The target is a lytic transglycosylase domain-containing protein from Enterovirga sp. DB1703, possibly just one domain of it: MIRTGRDFLDERIAYHAKLNNVPAALVHRVVVRESKYNPRAVGRGGAMGLMQIKHATARGLGYDGPAAGLLDAETNLTYAVKYLAGAYRLSDGSFDRAVQHYARGYYYEAKRRNARLALRGRNNERLQKQADAAAAIEQASPPAPAAGARSLFTGAR

The starting design is a 64-residue minibinder: EESDEGLSPKQKKRRFLVRMFDRLHDEFEPLMEEAEASGYLSEEELEAIDDGFHAFMYVIAQLM

Here is the predicted structure of the unmutated complex.
């Protein structure tokens, strides 16, 4: 019998939270805010699944699969909790700040992608390091939240 | 990678819908980039198109 429903999601959330050293309660806060535990949610701008991650954001974190793969709970958690862990580390333990950074993470990821495009055809890890550091600093004041605002930020940039 | 052999009718339907979802996703992004670059559409019109497309994608996702 395949386990489904909320009990399965709670177990996988706990696993990925532990794997990425974030509180499971924080992951739950993001999941309820973004999809209300619907792994097949599709939101504005193409935000997908339990944690409403965009395909491009997941690719920036190493996801190599197609967009529909992010409608699978396990795949979504794998990449979105990894991204949330980065936001949490920048938040000095504050859940509110971590949720804000997560919602605005599209801005940060767009800057990283632009920096990577500038590095294509070149082996320049120093420039990538500088781009990553600058992007982490700028997460404190992004222009608009990506997940909650349904902005044209994905299309505008 | 895996063939359709051994798949139930429900599994075949889901595989078709997944393929459809992925093809639409991959095609829509460059079309919207082209539309934005054209200058023919306002920001409001681009947003309306994007909203409509993703509402359509939501329906496909629920059928999986």
């Amino acid at each position: 019998m395949i386990r489904t429903g909320r009990d399965f999601l709670d177990e996988r959330i706990a696993y990925h939270a532990k794997l990425n050293n974030v509180p499971a309660a924080l992951v739950h806060r993001v999941v309820v805010r973004e999809s209300k535990y619907n792994p097949r949610a599709v939101g504005r701008g193409g935000a997908m699944g339990l944690m409403q991650i965009k395909h491009a954001t997941a690719r920036g974190l190493g996801y190599d699969g197609p967009a529909a793969g992010l409608l699978d709970a396990e795949t979504n958690l794998t990449y979105a909790v990894k991204y949330l862990a980065g936001a949490y580390r920048l938040s000095d333990g504050s859940f509110d700040r971590a949720v804000q950074h997560y919602a605005r993470g599209y801005y940060y990821e767009a800057k990283r992608r632009n920096a990577r495009l500038a590095l294509r055809g070149r082996n320049n890890e120093r420039l990538q390091k500088q781009a990553d550091a600058a992007a982490a600093i700028e997460q404190a004041s992004p222009p608009a939240p990506a997940a909650g605002a349904r902005s044209l930020f994905t299309g505008a940039r | 990678e895996e063939s359709d052999e051994g798949l139930s009718p429900k599994q075949k339907k889901r595989r078709f819908l997944v393929r459809m979802f992925d093809r639409l996703h991959d095609e829509f992004e460059p079309l919207m980039e082209e539309a934005e670059a054209s200058g023919y559409l306002s920001e409001e019109e681009l947003e309306a198109i994007d909203d409509g497309f993703h509402a359509f994608m939501y329906v496909i996702a629920q059928l999986m």

The site combines a stretch of target strand and loop, R40 to M48, with P66 and the helical residues H55, A67, A68 and L71. The binder's first helix presents F21, D22 and H25 mainly to the helical part. Its second helix follows target R40 to G46, with binder E47 and D51 forming salt bridges to target R44. No experiments stand behind these structures or binding outcomes; all are computed. Each round modifies the incumbent, the best design so far.

Carrying M64→I, the binder in round one is predicted to attach far less firmly. The terminal methionine rests against target L71, whereas isoleucine only grazes L71 and R40, and the pose shifts. Both are hydrophobic, so methionine's reach and flexibility probably make the difference.

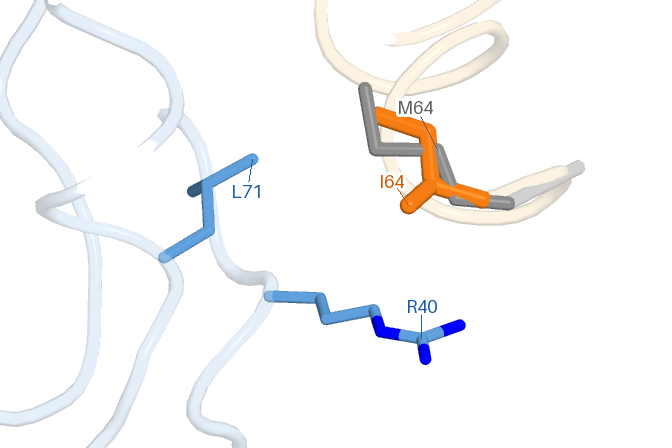
M64→I beside target R40 and L71, with the old side chain gray, the new one orange and target residues blue. The close-ups each come from a single predicted structure, whose polar contacts are dashed; only those that persist from model to model count as bonds in the text.

In round two, the binder bearing M57→A falls far short of the incumbent in predicted binding. M57 merely brushes target V42, yet with alanine the binder settles differently. Its F21 leaves target V42 and L71, and its H25 loses a hydrogen bond to target H55. New contacts from binder E29, Y58 and A61 do not compensate. Perhaps M57 supports the side chains that form the interface.

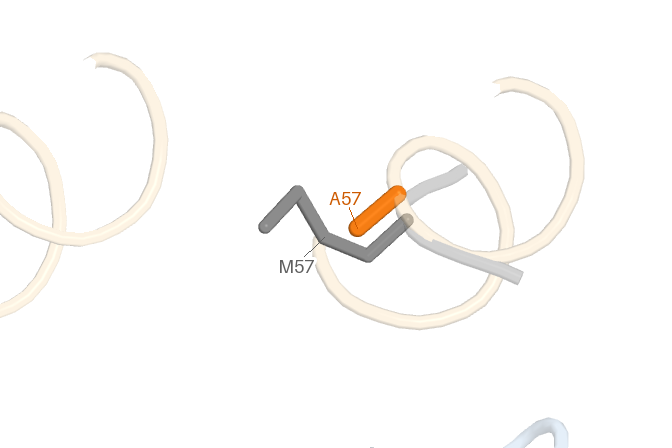
M57→A, with no target residue near enough to draw.

The modelled interface after E43→I/E47→D/M64→Q, in round three, is plausibly much less stable. Binder E43 has no lasting contact to lose, but E47 pairs with target R44 and lies against L152, while binder M64 meets target L71. The variant cannot be placed reliably. A shorter acid and a polar terminal side chain could each contribute.

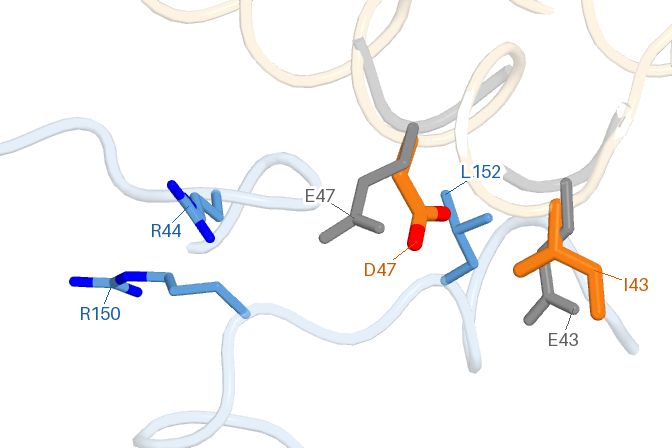
E47→D and E43→I with target R44, R150 and L152.

Round four's V18→A/F21→M/E43→L variant is one to drop, predicted to bind far worse. Binder V18 only skims target A68 and E43 has no steady partner, but F21 nestles among target V42, M48, A67, A68 and L71. Losing that ring is my main suspect, though the substitutions come together and yield no trustworthy pose.

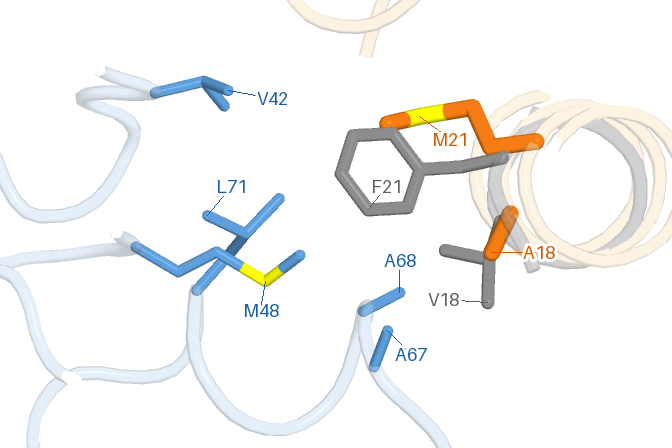
F21→M and V18→A with target V42, M48, A67, A68 and L71.

The F21→K variant of round five is expected to bind much more weakly than the incumbent. This time position 21 changes alone, and that suffices to leave the binder's placement uncertain. Lysine offers a charge to a nonpolar patch, where burying it would presumably be costly.

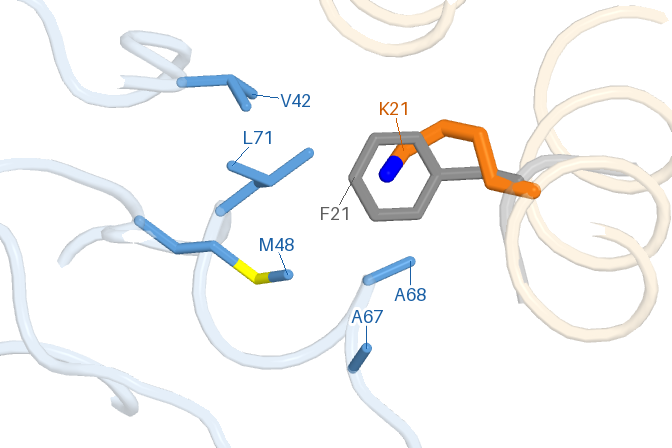
F21→K with target V42, M48, A67, A68 and L71.

For Y58→Q in round six, the predicted binding verdict is favorable. Tyrosine lies against target A41 and V42. Glutamine keeps that packing and adds hydrogen bonds to the backbone of target R40 and V42, while the binder's M64 backbone gains one to R40. An amide can both donate and accept hydrogen bonds, which likely suits this accessible main chain. The variant becomes the incumbent.

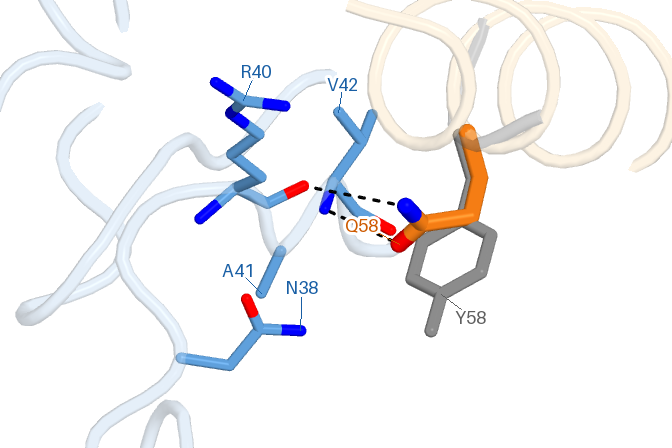
Y58→Q with target N38, R40, A41 and V42.

With E43→D/A61→R/Q62→D in round seven, the binder is predicted to hold the target far less firmly. In the incumbent, E43 has no steady contact, A61 lightly touches target R40, V42 and L71, and Q62 grazes target N38 and R40. Arginine at 61 might crowd this spot and repel R40, but there is no dependable pose to check, nor a separate test of it.

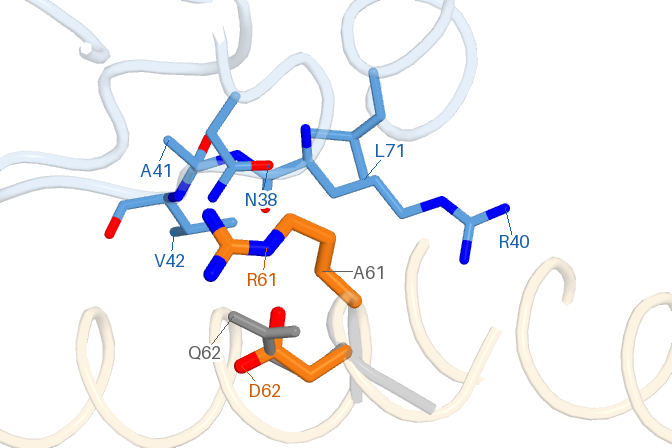
A61→R and Q62→D with target N38, R40, A41, V42 and L71.

Round eight's binder, bearing D22→E/E36→K/A61→M, badly underperforms the incumbent in the prediction. Binder D22 sits against target P66 and hydrogen-bonds to the backbone of A67 and A68, as aspartate often does at the start of a helix. Glutamate may be too long for that geometry. Binder E36 has no regular target partner, but added bulk at 61 could also matter, and the variant's placement is unresolved.

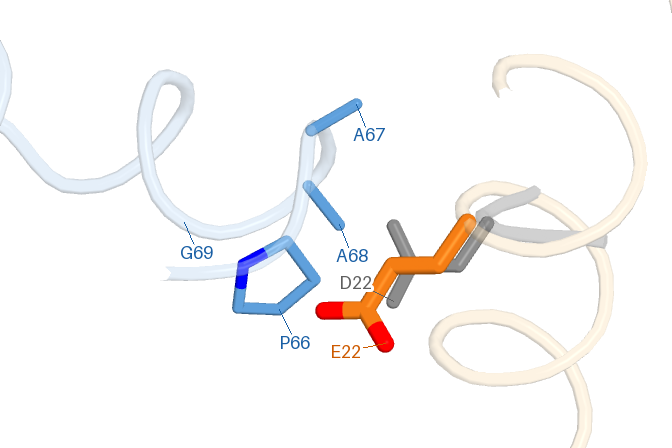
D22→E with target P66, A67, A68 and G69.

After D50→R in round nine, the computed interface looks much less stable. The aspartate hydrogen-bonds to the backbone of target G45, while arginine finds no lasting partner. Binder H25 also comes away from target M48, and binder H54 from target V42. A short hydrogen-bond acceptor seems to pin this loop in a way that a long, positive donor cannot.

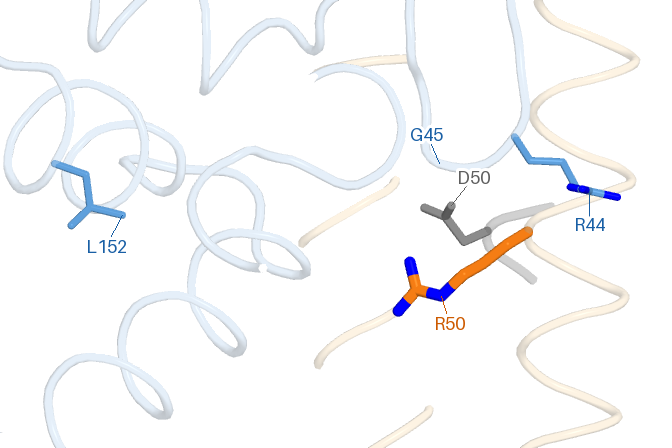
D50→R with target R44, G45 and L152.

The F21→L/H25→I/D50→N variant in round ten is a discard, with far worse predicted binding. It alters the binder's ring in the hydrophobic patch, its link to target G45, and the histidine that touches target M48, H55 and A67 and hydrogen-bonds to H55. No credible pose emerges, and the loss cannot be divided among the substitutions.

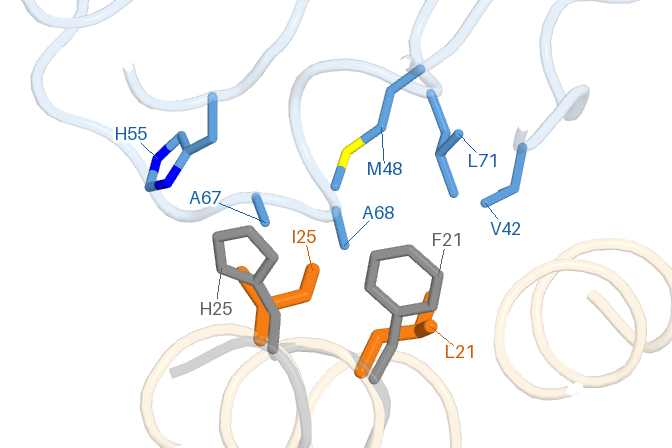
H25→I and F21→L with target V42, M48, H55, A67, A68 and L71.

Round eleven's F21→V/D22→F/H25→Y variant is expected to show much weaker binding than the incumbent. Valine offers the hydrophobic patch less surface, phenylalanine cannot reproduce the aspartate's hydrogen bonds to target A67 and A68, and tyrosine needs more room beside target H55. Any of these could explain why the binder has no well-defined position.

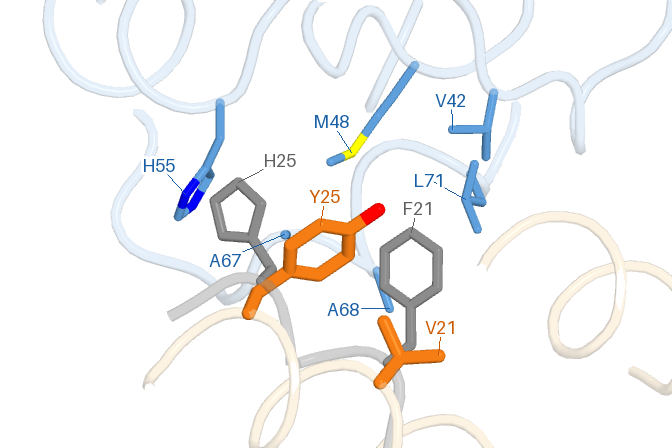
H25→Y and F21→V with target V42, M48, H55, A67, A68 and L71.

For D22→I/E36→W/A61→W in round twelve, the computed verdict on binding is strongly unfavorable. Isoleucine gives up the side-chain hydrogen bonds to target A67 and A68, and tryptophan at 61 puts a large ring where alanine already grazes the target. Binder position 36, lacking a steady contact, seems a less likely cause, though without a reliable pose this remains inference.

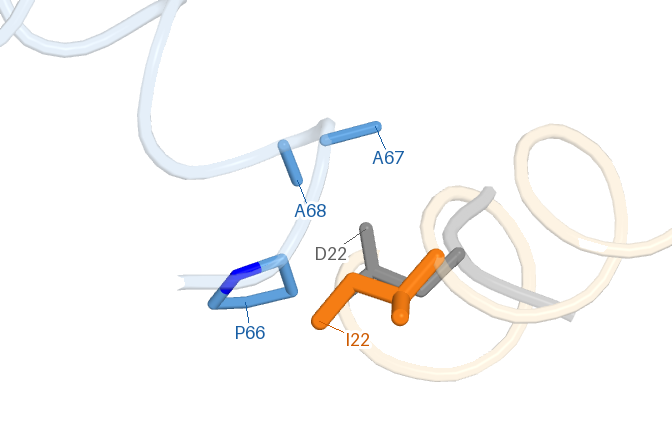
D22→I with target P66, A67 and A68.

Carrying A37→E, the binder in round thirteen is predicted to attach about as firmly as before. Neither side chain engages the target consistently. Binder H25 loses its packing with target M48, and the binder's M64 backbone its hydrogen bond to target R40, at no evident cost. The incumbent stays.

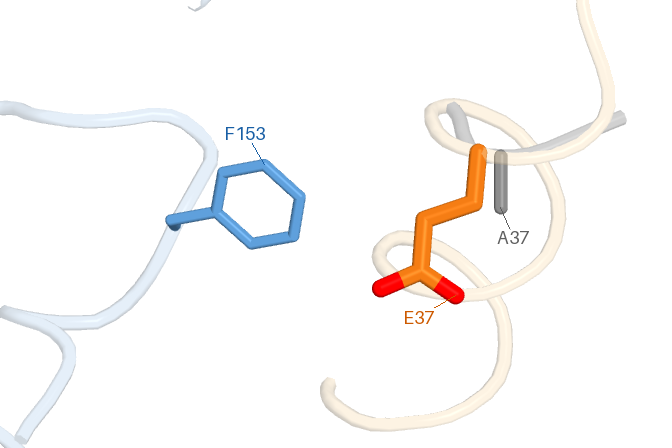
A37→E with target F153.

In round fourteen, the binder bearing L31→K/A37→E/H54→Y outperforms the incumbent in predicted binding, and all three substitutions carry forward. Binder positions 31 and 37 have no steady target contact before or after. Tyrosine at 54 covers target V42, G45 and G46 as histidine does, but lacks its hydrogen bond to the G46 backbone. Hydrogen bonds from binder H25 to target H55, and from binder Q58 and M64 to target R40, also disappear, so the contacts do not explain the gain. The larger ring may fit the flat glycine surface better, or K31 may help indirectly; only A37→E has been tried alone.

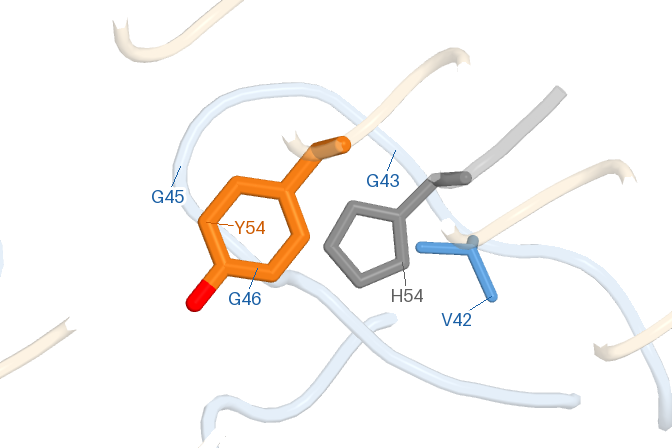
H54→Y with target V42, G43, G45 and G46.

The modelled interface after F21→L, in round fifteen, is plausibly far less stable. Where phenylalanine spans target V42, M48, A67, A68 and L71, leucine retains only A68. The pose shifts, and new contacts between binder M64 and target R40 fail to make up for it. Hydrophobicity alone appears insufficient here; the patch seems to need the ring's breadth.

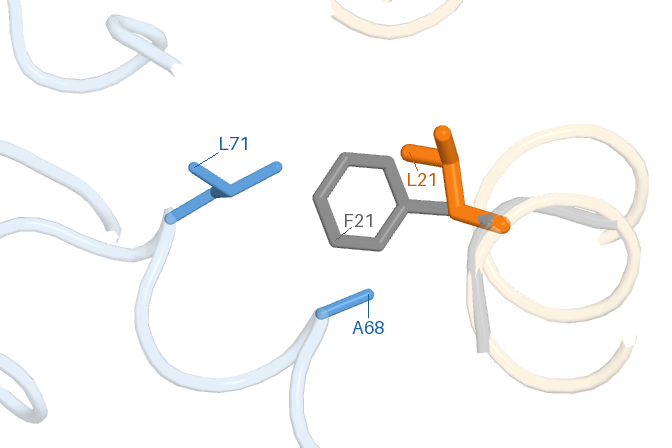
F21→L with target A68 and L71.

Round sixteen's K12→R variant brings no real gain or loss in predicted binding. The positive charge is preserved, and neither residue holds a contact with the target, so the incumbent stands.

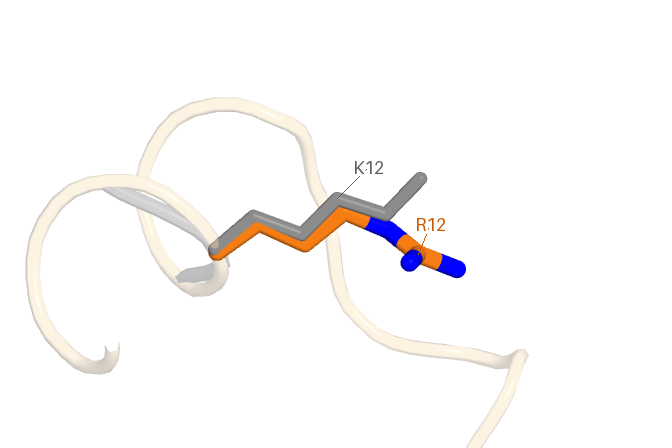
K12→R, with no target residue near enough to draw.

The best design overall is that of round fourteen, carrying L31→K/A37→E/H54→Y/Y58→Q, with a confidently modelled interface and better predicted binding than the start: EESDEGLSPKQKKRRFLVRMFDRLHDEFEPKMEEAEESGYLSEEELEAIDDGFYAFMQVIAQLM

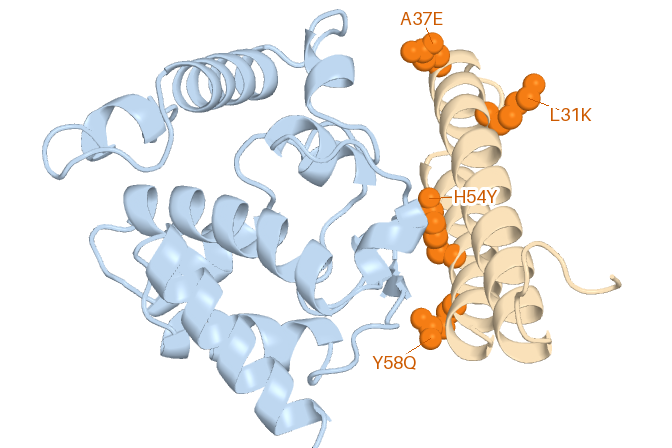
The final complex, with the target pale blue, the binder pale orange and side chains that differ from the start as orange spheres.

Against this target, the predictions favor a hydrophobic anchor flanked by side chains that hydrogen-bond to the target's backbone. The anchor is phenylalanine at binder position 21, set among target V42, M48, A67, A68 and L71. Binder D50 bonds to the main chain of target G45, and binder Q58 to that of target V42. Methionine is preferred to isoleucine at 64, against target L71, and to alanine at 57, despite little direct contact there.

Other preferences rest on combined substitutions and are less certain: aspartate at 22 for the backbone of target A68, histidine at 25 beside target H55, tyrosine at 54 over target G45 and G46, and a small residue at 61, whose backbone bonds to target R40 in the final model. Binder E47 and D51 both pair with target R44, though neither is tested alone. The predictions argue against shrinking or charging the anchor, reversing the charge at 50 and, more tentatively, replacing D22 or adding bulk at 61.